Substitutions in a minibinder against an Escallonia peptidase C1A protein

The target was the peptidase C1A papain C-terminal domain-containing protein from Escallonia.

Target sequence: MSLRLLPYLLSGIKGILKVKIQRIQSLKDASEDEILQAIRKQPLGGATQLCWEFKKFSGNGVFEGANYKVKEKHTFLVVGYGIENGIKYYKIQNSWGTAWGEGGYAKIRRDLVTNISFPVL

Starting binder sequence: QDIDSYGWLFLFPQVLAEKTDDPEKLAKLRQLKRDLFADFKRRYKNELSESEREHYKPTYDNMKKNVDN

In silico complex, binder last:
């Protein structure tokens, strides 16, 4: 998939009578660099494997996963990226409110994030 | 919409609203939040199993708390 299909949602909202999400577009074929470029333009969707450690994560440092694997995936918003102590991460916002993580946010190791996508209006 | 997507799609307009002062864009983003929650609420209450409702309860509670904010 090409980044040419990634809309600027804020710039595209003007003149639309009602904003509606038509579909969710996968970035499964995008390179990491293309994903980082997309994050700078707008938030993306993402997912990780759900585990007890994620549910209880304090938001301190970078979440690096757990030894256990559960089948269930959980989705969140990808809002940033960085490197901390040599660990490449995405910054995410969870949908569980501000009590989870650090004010509702966390840093998660990039290779733990799958299903990166964006909404199409 | 896949039921798994409502949580992050609801957050989407909230993040975008922080990046604009345009009253027209802000009004449309608020309406998107309301539409997403209304649809998710209907499915959460009427279409999910007990196990699925337990799984999505934190997302439902957060959306309910924030839909009118």
């Amino acid at each position: 998939m090409s980044l040419r299909l990634l809309p600027y949602l804020l710039s595209g909202i003007k003149g639309i009578l009602k904003v509606k999400i038509q579909r969710i577009q996968s970035l499964k074929d995008a390179s990491e660099d293309e994903i980082l470029q997309a994050i700078r333009k707008q938030p993306l969707g993402g997912a990780t494997q759900l585990c007890w450690e994620f549910k209880k994560f304090s938001g301190n440092g970078v979440f690096e996963g757990a030894n256990y694997k559960v089948k269930e995936k959980h989705t969140f918003l990808v809002v940033g990226y960085g490197i901390e102590n040599g660990i490449k991460y995405y910054k995410i916002q969870n949908s569980w409110g501000t009590a989870w993580g650090e004010g509702g946010y966390a840093k998660i190791r990039r290779d733990l994030v799958t299903n990166i996508s964006f909404p199409v209006l | 919409q896949d039921i798994d997507s409502y949580g992050w799609l609801f957050l989407f307009p909230q993040v975008l609203a922080e990046k604009t002062d345009d009253p027209e864009k802000l009004a449309k983003l608020r309406q998107l939040k309301r539409d997403l929650f209304a649809d998710f609420k209907r499915r959460y209450k009427n279409e999910l199993s007990e196990s699925e409702r337990e799984h999505y309860k934190p997302t439902y509670d957060n959306m309910k708390k924030n839909v009118d904010n």

Nothing was measured experimentally; all structures and outcomes described here are computed predictions.

The first mutant carried H55→Y in binder helix 3, and predicted binding went up. The histidine had hydrogen-bonded to target E72, whereas the tyrosine bonded to target H74 and lay against target L50. Its longer aromatic side chain probably suited a site with both polar and nonpolar partners. This mutant became the running best.

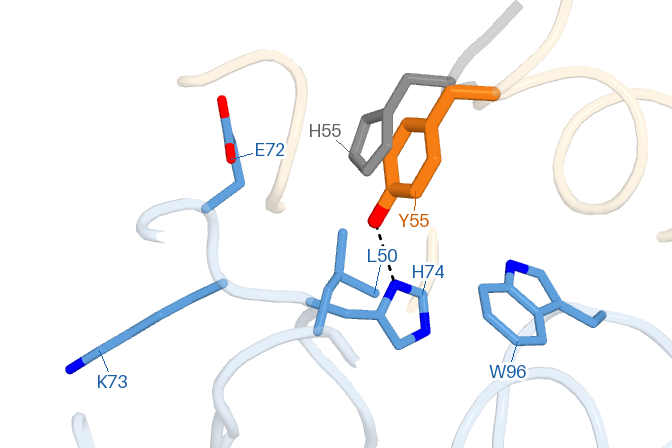
H55→Y beside target L50, E72 and H74, with the old side chain gray, the new one orange and target residues blue. Here and below, any dashes link polar atoms that lie close in one sampled model; only those that persist from model to model count as bonds in the text.

Following L16→I in helix 1 with Y55→W and P58→F in helix 3, the target was expected to be bound far worse than by the running best. Y55 had engaged target L50 and H74, and P58 target W96. The larger rings may have crowded this region, but the mutant could not be placed reliably, so the cause remained unknown.

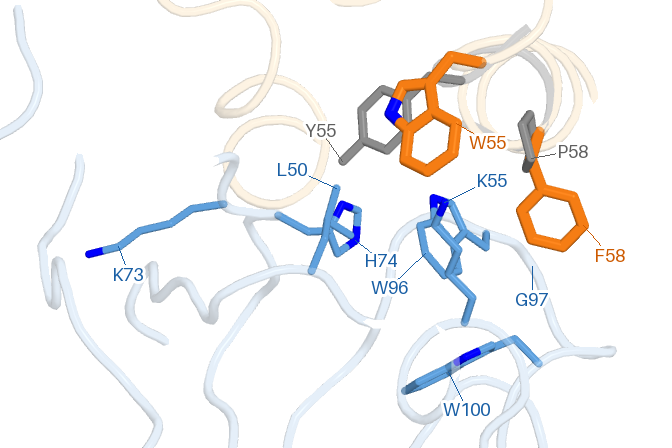
Y55→W and P58→F, overlaid on the earlier pose, near target L50, H74 and W96.

For K25→W, K28→H and L36→W in helix 2, modelled binding was lower. H28 lacked the lysine's hydrogen bonds to the backbone of target I13 and I16, W25 exchanged target I13 for L10, and W36 stayed on target I21. Binder D35 also lost its salt bridge to target K18. The missing polar contacts offered a plausible explanation, although no substitution was isolated.

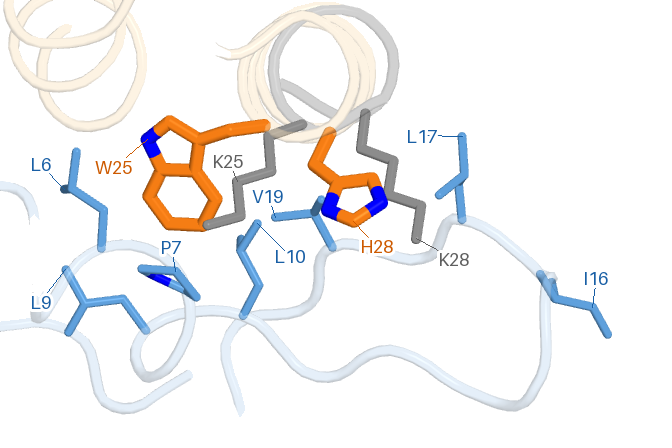
K25→W and K28→H among target L10, I16, L17 and V19.

According to the prediction, L9→F in helix 1 made the binder far worse at holding the target. The leucine had fitted against target I21 and P119; the phenylalanine met target L9 and I24 instead, and the binder shifted, separating its W8 from target L44 and its L32 from target I21. The site apparently could not accommodate the rigid ring.

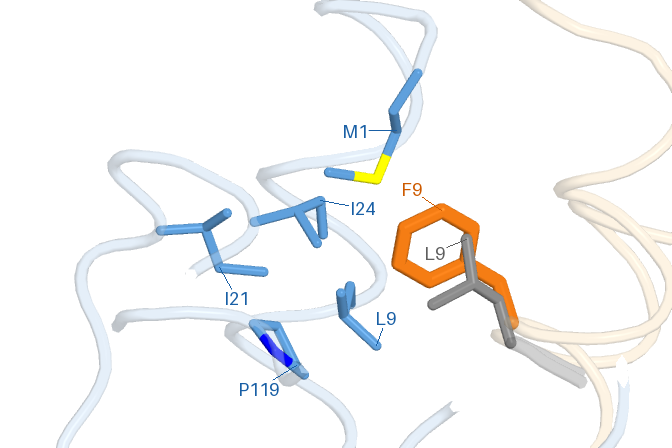
Binder L9→F with target L9, I21, I24 and P119.

Introducing K25→Y gave no appreciable shift in computed binding, and the running best was retained. The tyrosine gave up target I13 and only grazed target L121. New contacts, including binder F12 with target Q42, may have offset the losses, among them binder L36 with target I21.

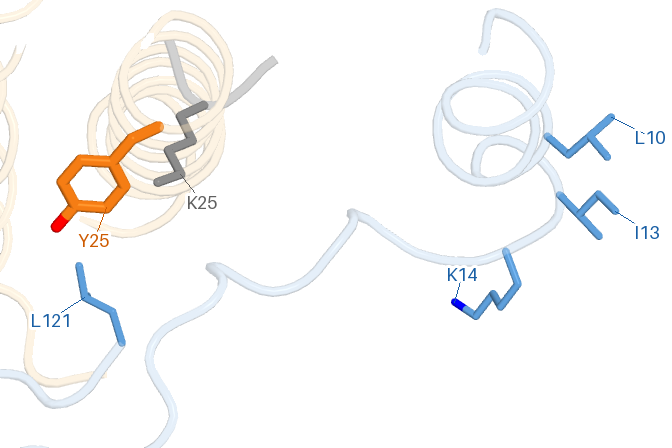
K25→Y with target L10, I13 and L121.

The mutant combining D4→K, S5→D and V15→A in helix 1 was predicted to bind more avidly than the running best, and replaced it. K4 kept a backbone hydrogen bond to target T75 and added packing against it, while D5 settled against target I24, which the serine had only brushed. The smaller A15 retained target P43 but no longer reached L77. Closer packing near the start of the helix or reduced bulk farther along could each have helped.

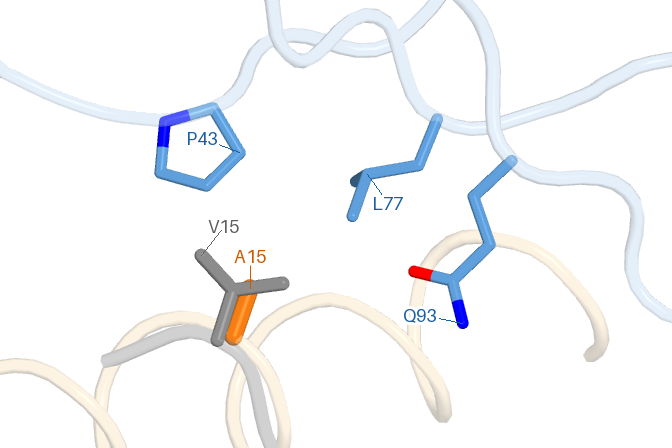
V15→A facing target P43, L77 and Q93.

With the reversion K4→D, predicted binding stayed about level. Packing against target T75 disappeared, but the backbone hydrogen bond survived the charge reversal. The preceding gain therefore probably came from S5→D, V15→A or both. The running best kept K4.

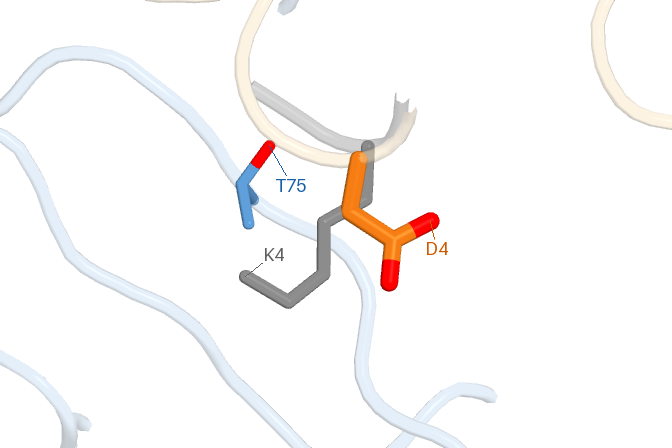
K4→D beside target T75.

After K25→L, the target was expected to be bound about as well as by the running best, which stayed in place. Leucine kept target I13 and replaced the lysine's hydrogen bond to the target L10 backbone with nonpolar contact. Binder D22 gained a salt bridge to target K14 while binder K28 lost its bond to target I13, suggesting an even trade.

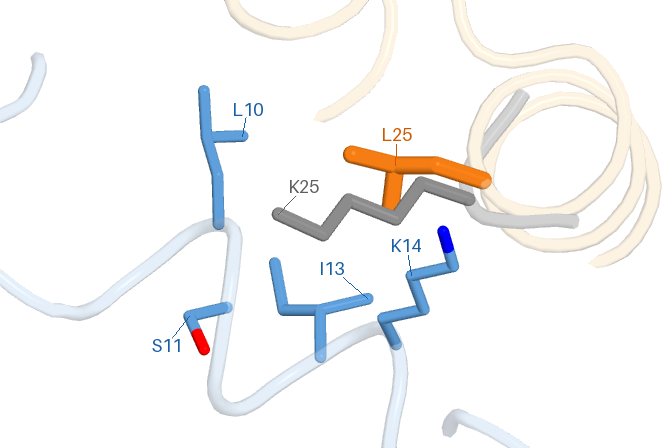
K25→L near target L10, I13 and K14.

For W8→F in helix 1 with L32→Y and D35→E in helix 2, computed binding was far lower. The tryptophan had filled a largely hydrophobic pocket, and the smaller phenylalanine no longer reached target L44, T75 or F118. Y32 kept target V19 and I21, and E35 remained peripheral, but binder K28 lost its bonds to target I13 and I16. An underfilled pocket was a likely contributor, though the other substitutions could not be cleared.

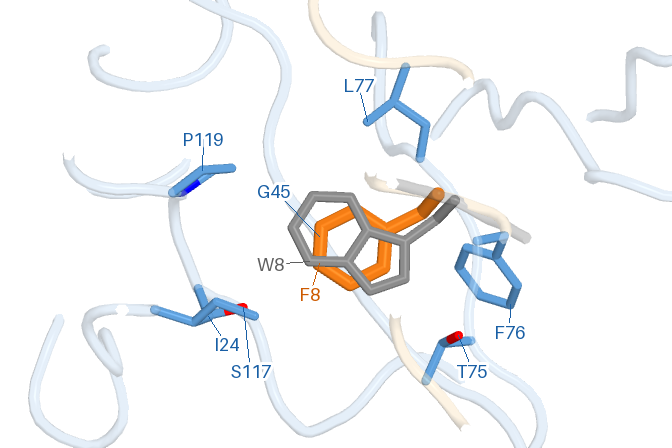
W8→F among target I24, T75, F76, L77 and P119.

In the prediction, K25→N left the binder essentially no better or worse at holding the target, and it was not adopted. The shorter asparagine still touched target I13 but made no bond to the target L10 backbone, which again suggested that this bond was dispensable.

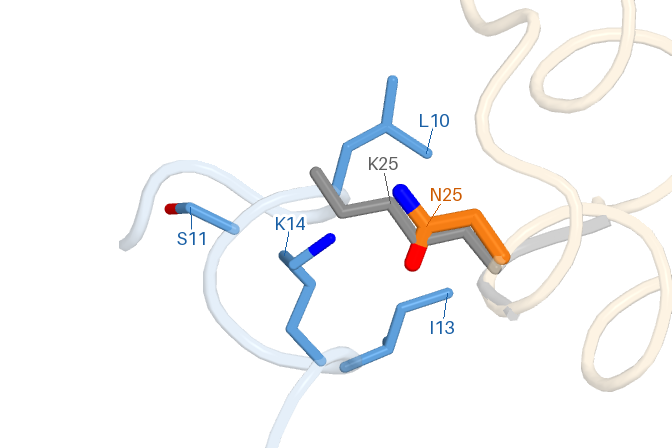
K25→N beside target L10 and I13.

Introducing L36→I produced no clear change in modelled binding, so the leucine stayed. Both isomers rested against target I21, a hydrophobic contact that seemed indifferent to where the side chain branched.

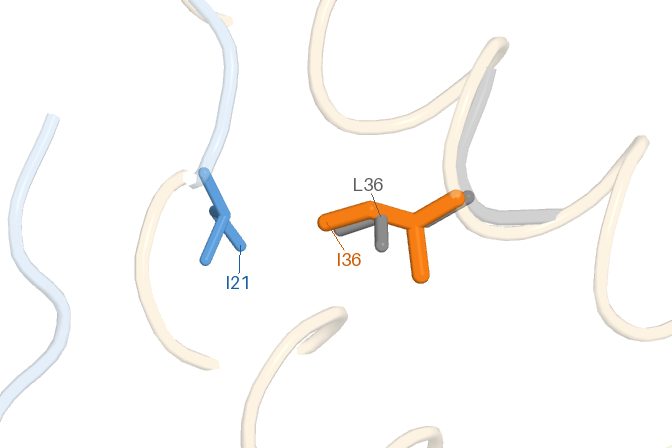
L36→I next to target I21.

The W8→Y mutant was predicted to bind less avidly than the running best. Tyrosine gained a hydrogen bond to target S117 but lost target I24, L44 and F118. This single substitution suggested that a new polar bond could not repay the loss of tryptophan's broad nonpolar surface.

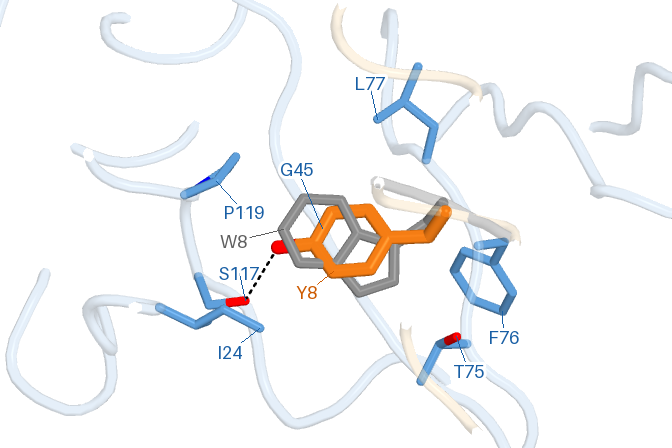
W8→Y with target I24, F76, L77 and S117.

With L16→I, L32→V and L36→N together, predicted binding went down. The shorter V32 lost target V19 and I21, and the polar N36 left target I21 without finding a stable partner. Binder residue 16 moved from target L10 to target I13, I16 and P43 as the pose changed. Helix 2 had probably lost hydrophobic support, although the individual effects were not separable.

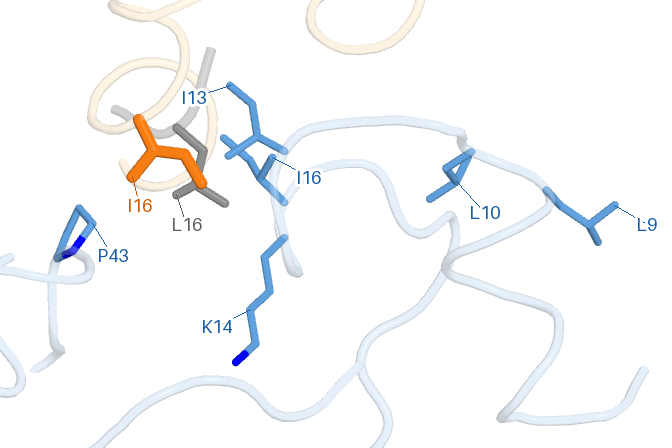
Binder L16→I among target L10, I13, I16 and P43.

Following Q1→E at the N-terminus, K4→H in helix 1 and L29→I in helix 2, the target was expected to be bound far worse than by the running best. H4 preserved the backbone bond to target T75, and E1 lost only glancing contacts. However, I29 lost target I13, as did binder K25, and binder K28 no longer bonded to its backbone. Loosening around that target residue may have accounted for the decline.

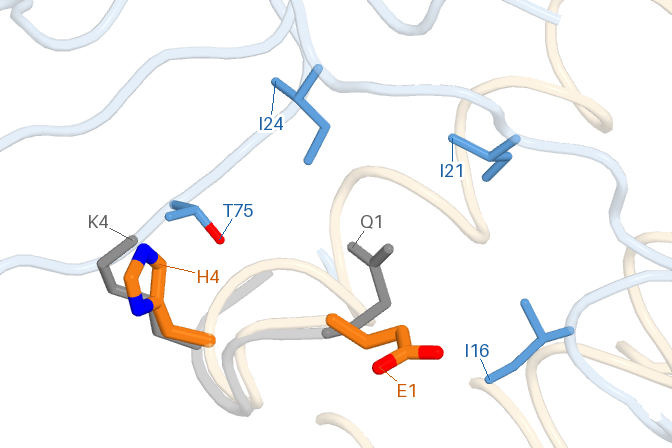
Q1→E and K4→H near target I21, I24 and T75.

For D5→E, computed binding was roughly steady, and the aspartate was kept. Both acidic side chains lay against target I24, so the extra methylene appeared to add little.

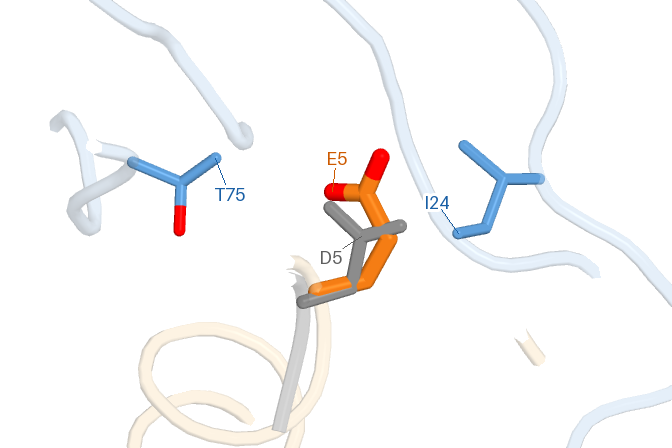
D5→E with target I24 and T75.

According to the prediction, Q1→F made little difference to the binder's hold on the target, and it was not carried forward. The ring covered target I21 and I24, which glutamine had only skimmed, but binder L9 lost target P119, perhaps cancelling any benefit.

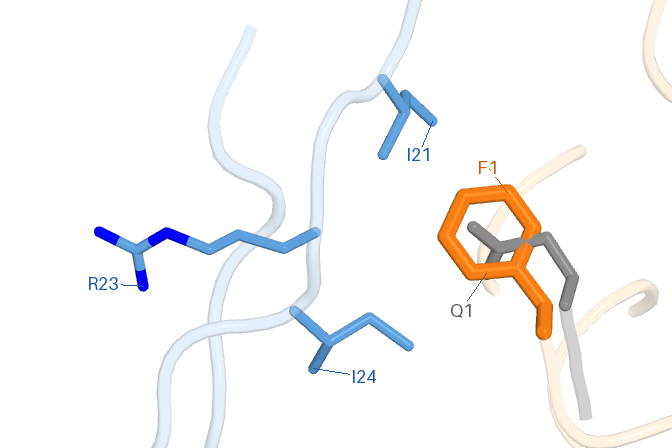
Q1→F beside target I21, R23 and I24.

Introducing E24→D in helix 2 with Y55→L and T59→H in helix 3 brought a large decline in modelled binding. L55 could not hydrogen-bond to target H74 and scarcely reached target L50. H59 kept the bond to target S95 and added contact with W96, while D24 lost only a faint contact with target K14. Removal of the tyrosine was the likeliest cause, although Y55→L was not tested alone.

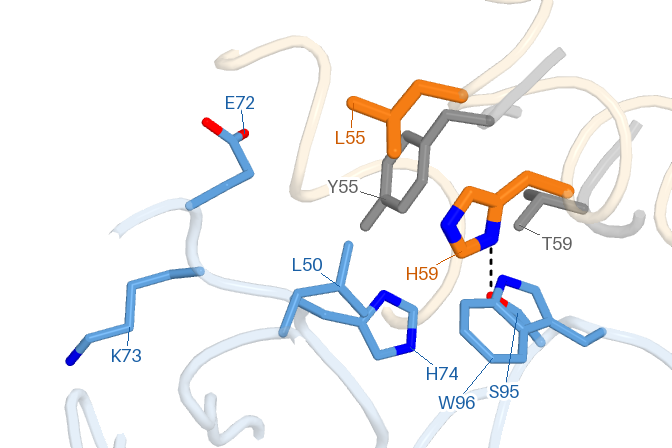
Y55→L and T59→H with target L50, H74, S95 and W96.

The best design overall carried D4→K, S5→D, V15→A and H55→Y. It was predicted to bind better than the starting design, with a confidently modelled interface.

Final binder sequence: QDIKDYGWLFLFPQALAEKTDDPEKLAKLRQLKRDLFADFKRRYKNELSESEREYYKPTYDNMKKNVDN

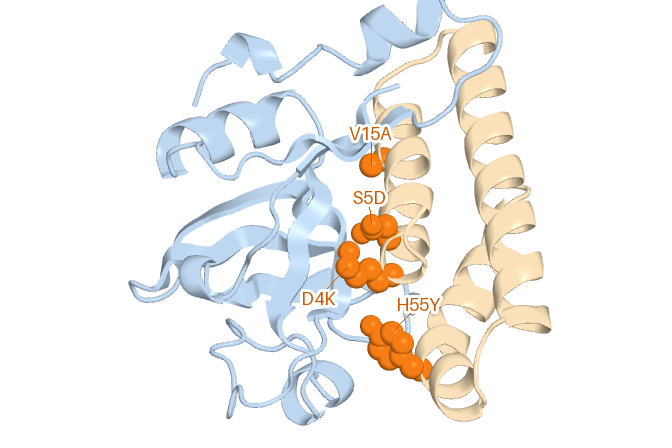
The final complex, with the target pale blue, the binder pale orange and side chains differing from the start as orange spheres.

Taken together, the predictions favored a hydrophobic core on binder helix 1, with tryptophan at position 8 in the pocket lined by target I24, L44, F76, L77 and F118, and leucine at position 9 against target I21 and P119. Binder L11 and F12 extended this core but were never varied. On helix 3, they favored tyrosine at position 55, spanning target L50 and H74. An acidic residue at position 5 and alanine at 15 were supported only in combination.

On helix 2, the favored designs kept K28 for bonding to the target backbone, L29 against target I13, and aliphatic residues of leucine's size at 32 and 36, although most of that evidence came from combined substitutions. Binder positions 1, 4 and 25 tolerated the single substitutions tried. The predictions argued against a smaller ring at position 8 or phenylalanine at 9 and, less directly, against replacing Y55 or loosening the contacts with target I13 and I21.